# A nanobody against the side tail fibre of bacteriophage lambda

The target is side tail fibre repeat 2 of the bacteriophage lambda protein Stf.

Target sequence: MSATYEPIATTTASGSANSITFSSISSAYTDLVLIANGQVATAANMYLQFGNGSIDTGSNYSDTRLIAEGVGSPSSSRASSATYIRLDGYAFWRTSYSAMNIIQIQNYSNTTTNKTALIRSGNGSGGVDAIVGLWRSTSAINTIKFGTIGGANISSGSTFTLYGIKAE

Starting nanobody, numbered sequentially along the chain: EVQLVESGGGLVQPGGSLRLSCAASGRTVSRLSVGWFRQAPGQEREFVALIFPDTDYTDYSDSAKGRFTISRDNAKNTVYLQMNSLKPEDTGVYFCAALEEDGLQWQYWGQGTQVTVSS

Folding the sequences together gives this model.
């Protein structure tokens, strides 16, 4: 009854697709957390897109990225008017080491403000990234797409778990 | 619009070396993911090597690892593939490809350069 994180859905990649989509996400929660863990057939940066009924593929996204390799100086970068939120820099998904992304979206179903995603991405083989994404839409989020930049397949056994958080 | 021009292919004996060049125009290579792909006759195009735009990180296919090195020269707006210890199995047309910052698929392709490794 008072669970902080309620599982909504889990997708396990088959190895034959370059993206996954959660559709018809309930508006019953206040916030969402998406946790991704896995590998890819060819090293790739990953992307995130949102939608209401269908994925928004327009130039309605921005992100700000702080990225570190663990040697040298960290760096920052930004995309504006992009068609997706970029989920990583140094912590990109690889062929032989699992990466992890934690994506938190507060007030995802509101109809008055743009949507902000707070993203932490890591790869133990080298990389830690902190990213803020923006979807410039006042539509509620009920669809989320996570995929590979460049179209590589997501390796079999990679997992994507969506949780809902309900404020009391 | 990004244009990519490959050069440096040729005929080489097994164990030899070649350096392929991918000269870019229309965009700086430091803002692009750049990859090398190859295609042997009658086979599908396969991934060889990749360099990312925000980092110096590189990745290679299993067949290229340890023998090939991808690198970027920002002053010349060019990406290179140094190929050492070449084998007959490396024969094919080598394509340079680029992924634009807001693209999801490899958008720009060169015309290809032929590499032939024969004894």
């Amino acid at each position: 009854m008072s669970a902080t994180y309620e599982p909504i859905a889990t997708t396990t990649a088959s190895g034959s697709a370059n993206s996954i989509t959660f559709s018809s996400i309930s508006s019953a929660y206040t916030d969402l957390v998406l946790i991704a863990n896995g590998q890819v057939a060819t090293a790739a940066n990953m992307y995130l897109q949102f939608g209401n009924g269908s994925i928004d593929t327009g130039s309605n996204y921005s992100d700000t990225r702080l990225i570190a390799e663990g040697v040298g100086s960290p760096s920052s970068s930004r995309a504006s008017s992009a068609t997706y939120i970029r989920l990583d820099g140094y912590a990109f998904w690889r062929t032989s080491y699992s990466a992890m992304n934690i994506i938190q979206i507060q007030n995802y179903s509101n109809t008055t403000t743009n949507k902000t995603a707070l993203i932490r991405s890591g790869n133990g083989s080298g990389g830690v990234d902190a990213i803020v994404g923006l979807w410039r839409s006042t539509s509620a989020i009920n669809t989320i797409k996570f995929g590979t930049i460049g179209g590589a397949n997501i390796s079999s056994g990679s997992t994507f778990t969506l949780y809902g958080i309900k404020a009391e | 619009e990004v244009q990519l021009v490959e050069s440096g292919g040729g005929l080489v004996q097994p164990g030899g070396s070649l350096r392929l060049s991918c000269a870019a125009s229309g965009r700086t290579v430091s803002r692009l993911s750049v990859g090398w792909f190859r295609q042997a006759p009658g086979q599908e195009r396969e991934f060889v090597a990749l360099i990312f735009p925000d980092t110096d990180y590189t990745d290679y296919s299993d067949s290229a690892k340890g023998r090939f090195t991808i690198s970027r020269d920002n002053a010349k707006n060019t990406v290179y593939l140094q190929m050492n210890s070449l084998k007959p199995e490396d024969t094919g047309v080598y394509f340079c490809a680029a992924l634009e910052e807001d693209g999801l698929q490899w958008q720009y392709w060169g015309q290809g350069t032929q590499v032939t490794v024969s004894s």

All structures and binding outcomes here are computed predictions, and none is an experimental measurement.

## CDR2 and CDR3 at the target's loops

Trial 1 makes the substitutions F52W and T55Y in the nanobody's CDR2, and predicted binding is reduced. In the starting design, F52 lies against target A43, A44 and F92, and T55 against target Y90. The variant cannot be placed reliably on the target, perhaps because one or both larger side chains lack room. The starting sequence remains the working design.

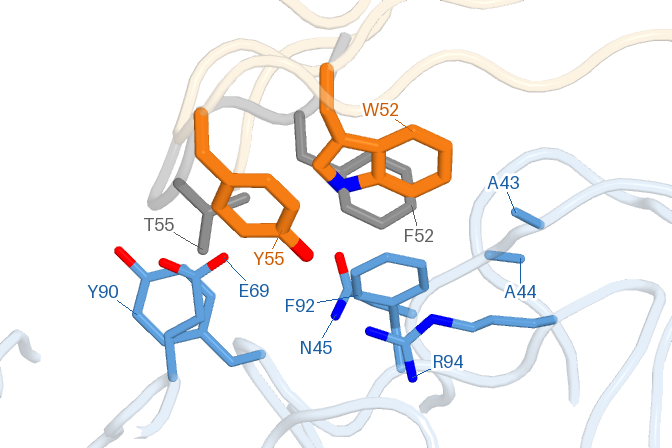
F52W and T55Y near target A43, A44, Y90 and F92, with old side chains gray, new ones orange and target residues blue. The close-ups each come from a single predicted structure, whose polar contacts are dashed; the text follows the consensus of the predictions, so the two can differ.

Trial 2 combines Y57A in CDR2 with D102S in CDR3, and predicted affinity is higher. Alanine gives up the tyrosine's hydrogen bond to target R94 but contacts both Y90 and F92, where tyrosine covered only F92. Position 102 keeps its backbone hydrogen bond to target T83. Binder F52 also gains target N45, and T55 gains target G89, suggesting that CDR2 settles closer. Both substitutions enter the working design.

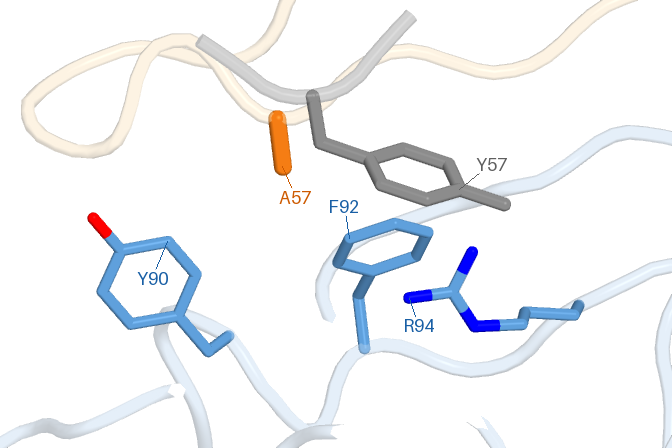
Y57A beside target Y90, F92 and R94.

In trial 3, T55D with L104G is expected to reduce affinity sharply. T55 rests on target G89 and Y90. L104, in CDR3, lies against target Y47, Y84 and I149 and forms a backbone hydrogen bond with G150. The variant has no dependable binding mode. Glycine removes a whole hydrophobic side chain and aspartate puts charge beside an aromatic ring, so either could be responsible.

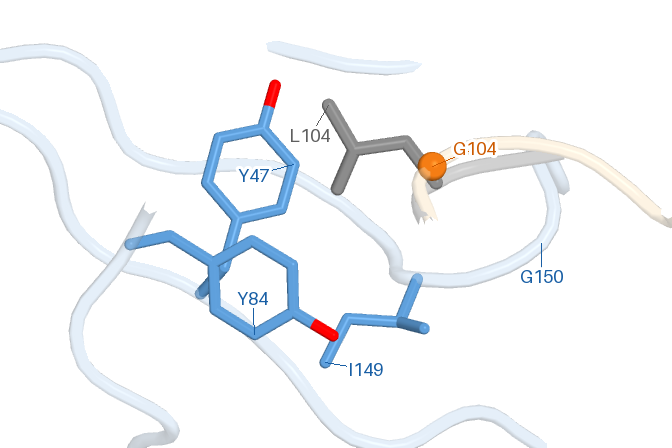
L104G laid onto the earlier design's pose, with target Y47, Y84, I149 and G150.

Trial 4 introduces P53A and restores aspartate with S102D, giving a design that is superior by the score. P53 only grazes target N45 and R86, and alanine makes no lasting contact. Position 102 trades its bond to target T83 for a faint contact with Y84. Elsewhere, binder D59 gains target F92, and binder K65 hydrogen-bonds to target S96. Losing the proline may let CDR2 adjust, although the local contacts do not explain the gain. Both substitutions are carried forward.

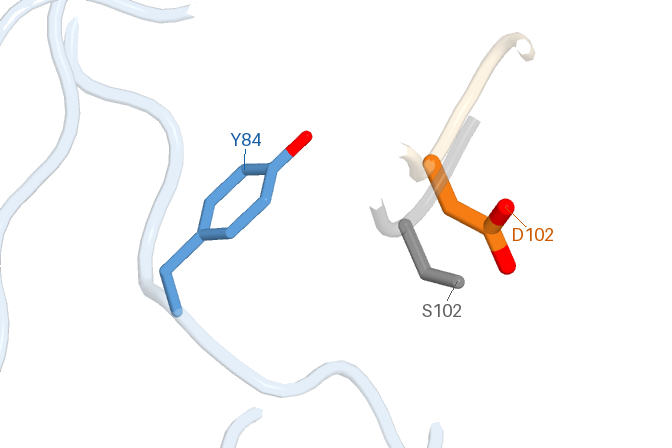
S102D near target Y84.

With T55L and A57I in trial 5, predicted affinity is much lower. L55 keeps target Y90 but loses G89, while I57 touches the same Y90 and F92 as alanine. The added hydrophobic bulk finds no new partners and may hold the loop away from the surface.

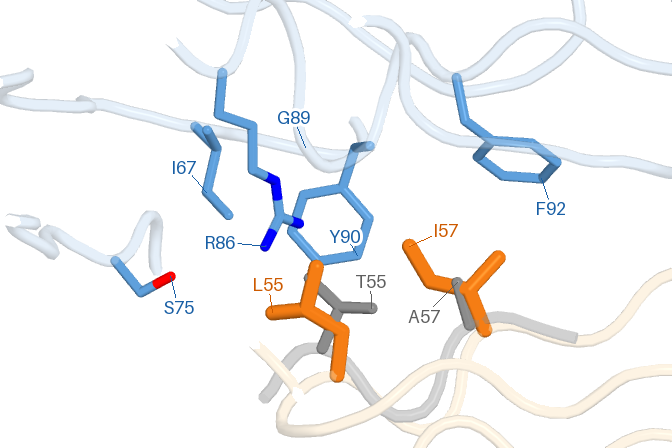
T55L and A57I near target G89, Y90 and F92.

## Around the target's N45, Y84 and Y90

Trial 6 pairs F52M with L104F, and the variant is inferior by the score. Methionine keeps target A44, N45 and F92 but loses A43. F104 retains target Y47, Y84 and the bond to G150, but loses I149. Binder W106 also loses its hydrogen bond to the target's G150 backbone, while D102 gains one to target Y84. Both new side chains are hydrophobic, so shape seems to matter as well as nonpolar character.

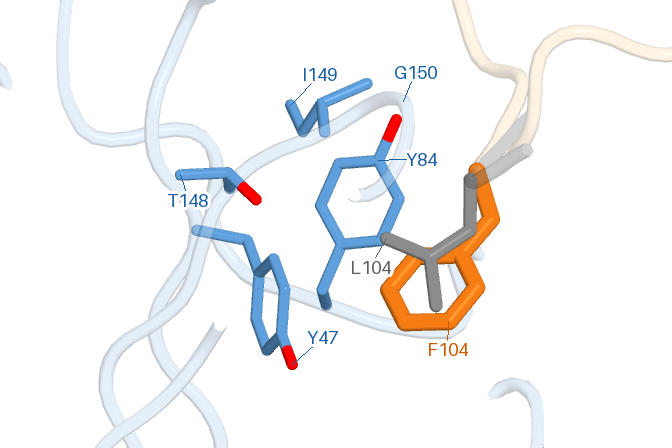
L104F among target Y47, Y84, I149 and G150.

Trial 7, G103K with L104Y, reduces predicted binding. G103 forms a backbone hydrogen bond to target Y84, which lysine loses and binder D102 takes up. Y104 adds hydrogen bonds to target Q49 and G151 but, like phenylalanine, leaves I149. The extra polar contacts apparently do not make up for the losses.

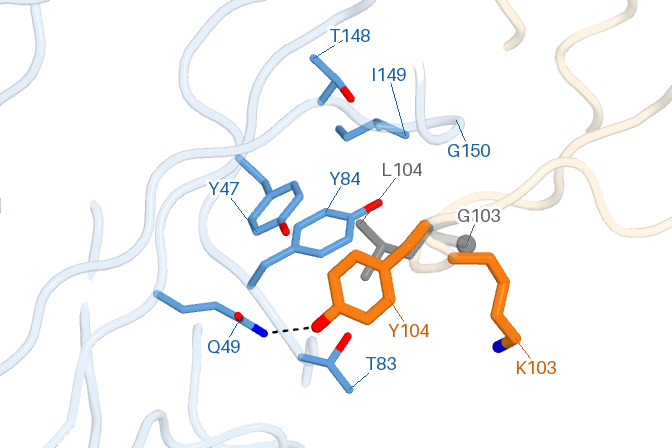
L104Y and G103K near target Y47, Q49, Y84 and I149.

For F52Y and D102T in trial 8, predicted affinity falls steeply. No reliable complex emerges. D102 has only a faint contact to lose, whereas F52 nestles against target A43, A44, N45 and F92. A hydroxyl there might be crowded or buried without a partner, though the threonine's part cannot be separated.

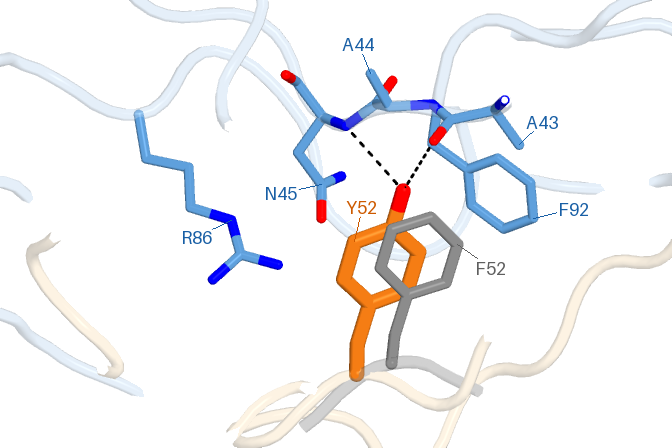
F52Y near target A43, A44, N45 and F92.

Trial 9 makes T55R and A57L, and the result is far inferior by the score. Arginine hydrogen-bonds to target Y90 and lies against it, but loses G89. L57 contacts only the two target rings that alanine already reaches. As in trial 5, enlarging both residues seems to spoil a close fit.

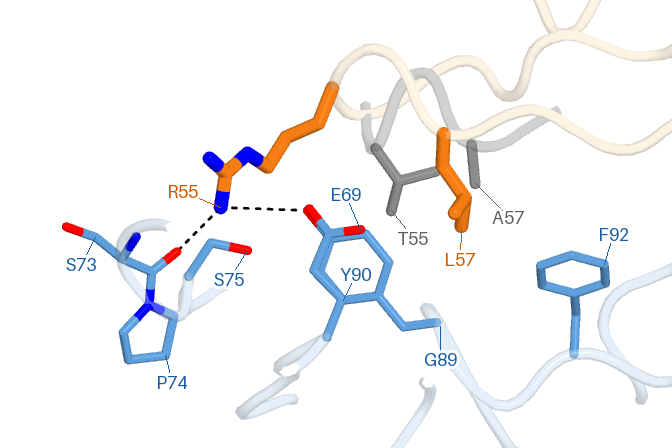
T55R and A57L near target G89, Y90 and F92.

In trial 10, T58Y and L104I lower predicted affinity. T58, in CDR2, brushes target F92 and R94, and tyrosine brushes only F92. I104 keeps target Y47, Y84 and the bond to G150 but loses I149. Isoleucine matches leucine in size, so its branching nearer the backbone may be what costs that contact.

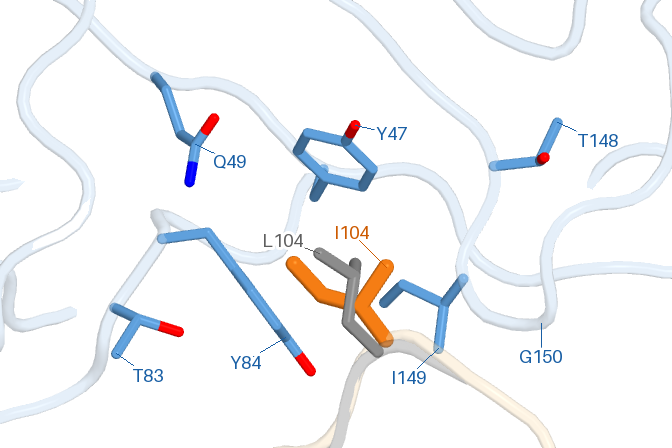
L104I among target Y47, Y84, I149 and G150.

Trial 11 joins F52E to G103V, and predicted binding is greatly reduced. Glutamate forms a salt bridge with target R86 and a hydrogen bond with N45, but abandons A43, A44 and F92. Valine loses the backbone bond to target Y84. Binder D59 and D102 gain hydrogen bonds to target T95 and Y84, respectively. These new polar contacts seem a poor exchange for the ring's packing and the glycine's fit.

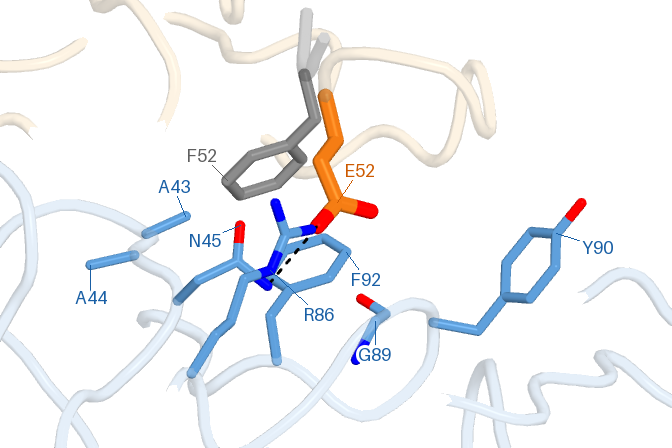
F52E near target A43, A44, N45, R86 and F92.

## The target's R65, A43 and I149 surfaces

Trial 12, D54E in CDR2 with Q107D in CDR3, is expected to enhance affinity. D54 forms salt bridges with target R65 and R86 in the starting design, but only skims them in the working design. Glutamate, one methylene longer, bridges both, lies against target I67 and hydrogen-bonds to target S77. Neither residue at 107 makes lasting contact, and binder K65 loses its bond to target S96. The glutamate's reach is the likelier explanation, although it is not tested alone. Both substitutions join the working design.

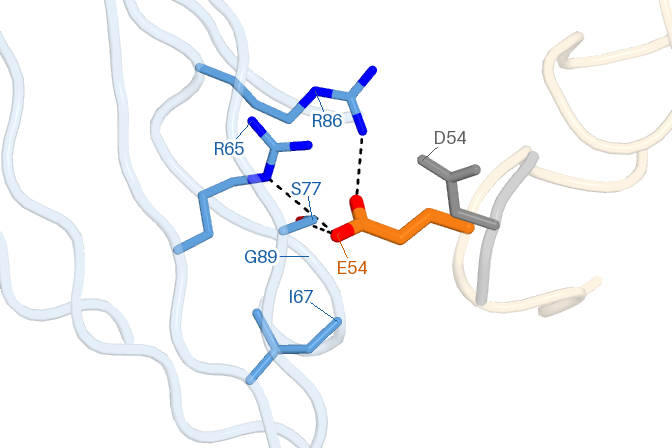
D54E with target R65, I67, S77 and R86.

D59L and L99F in trial 13 give much lower predicted affinity. D59, in CDR2, sits against target A43, and L99, in CDR3, against target I149 and G150. The variant has no trustworthy placement. Losing the charge at 59 or crowding the surface at 99 could each account for this.

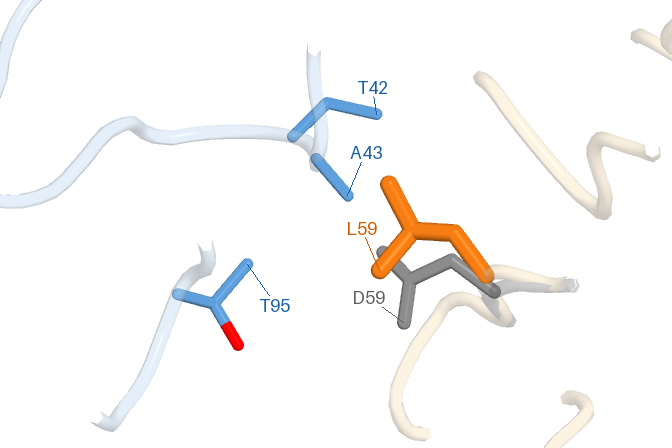
D59L laid onto the earlier design's pose, with target T42, A43 and T95.

Trial 14 combines F52Y with L99Y, and the design is far inferior by the score. Tyrosines replace the phenylalanine against target A43, A44, N45 and F92 and the leucine against target I149 and G150. Their contacts cannot be assigned with confidence, but both add bulk and polarity at nonpolar contact points.

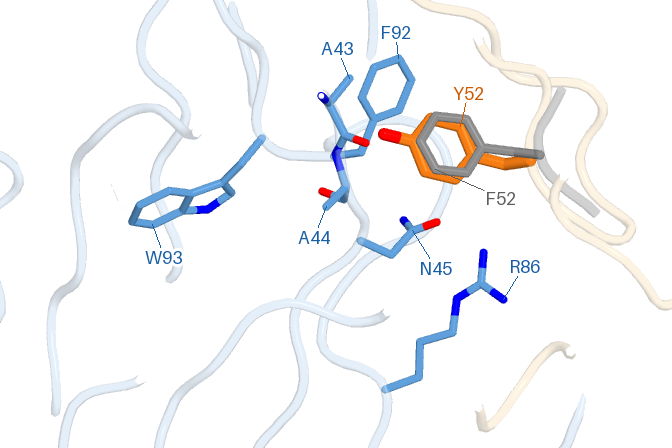
F52Y with target A43, A44, N45, R86 and F92.

In trial 15, L50Q with F52Y strongly reduces predicted binding. L50, in CDR2, only edges up to target T42 and A43, and the variant again lacks a reliable pose. The same result with different partners casts suspicion on Y52, though glutamine could also disturb the nanobody's own packing.

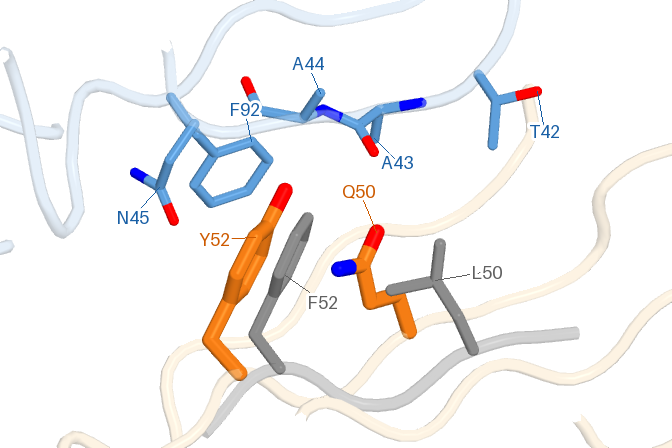
F52Y and L50Q near target T42, A43, A44 and F92.

Trial 16 makes F52Y and L104A, and predicted affinity is far lower. No convincing complex forms. Alanine is probably too short to span target Y47, Y84 and I149 as leucine does, but the accompanying tyrosine makes its share of the loss uncertain.

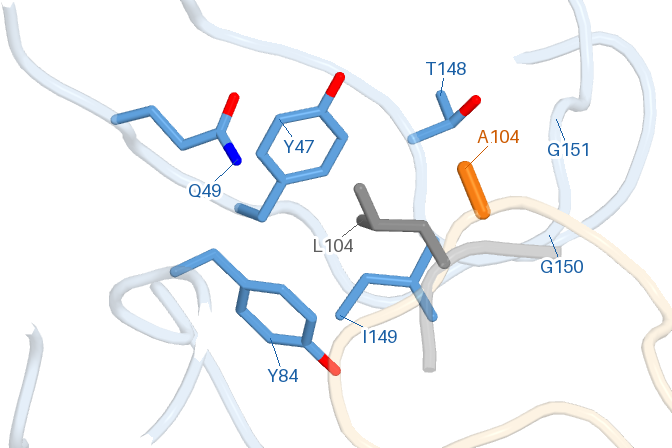
L104A laid onto the earlier design's pose, with target Y47, Y84 and I149.

Trial 17, G103N with L104I, is expected to reduce affinity severely. Asparagine loses the backbone bond to target Y84, as lysine and valine do. Isoleucine again leaves target I149, although it gains a backbone bond to G151. The loop may need a backbone shape that glycine adopts most easily.

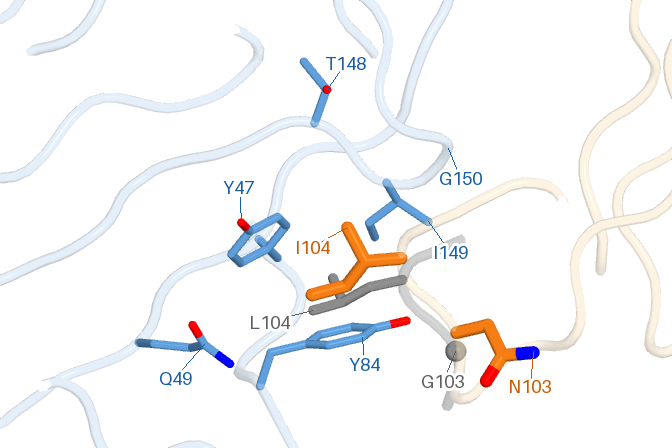
L104I and G103N near target Y47, Y84, I149 and G150.

## What the target asks of a binder

The best design is the one from trial 12, which carries P53A, D54E, Y57A and Q107D. It is far superior to the start by the score, and its interface is predicted with moderate confidence.

Final sequence: EVQLVESGGGLVQPGGSLRLSCAASGRTVSRLSVGWFRQAPGQEREFVALIFAETDATDYSDSAKGRFTISRDNAKNTVYLQMNSLKPEDTGVYFCAALEEDGLQWDYWGQGTQVTVSS

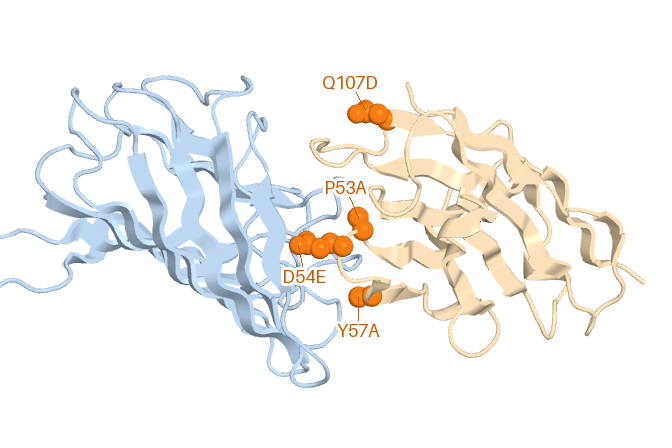
The whole final complex, with the target pale blue, the binder pale orange and side chains that differ from the start as orange spheres.

Every trial changes two residues, so preferences at single positions are inferences. In CDR2, the predictions favor phenylalanine at 52 against target A43, A44, N45 and F92, and glutamate at 54, long enough to reach target R65 and R86. They favor small residues beside these, with T55 on target G89 and Y90 and A57 on target F92. Binder D59 and framework F47 cover target A43 and T42, respectively.

In CDR3, they favor glycine at 103, bonded through its backbone to target Y84, and leucine at 104, the only residue tried there that is modelled touching target Y47, Y84 and I149 together. Binder L99 and W106 complete the patch around target I149 and G150.

The predictions argue against tyrosine or other replacements at 52, added bulk at 55 and 57, side chains at 103, aromatic rings at 99, and reshaping or shortening L104. New hydrogen bonds and salt bridges are not enough when they come at the expense of this close packing.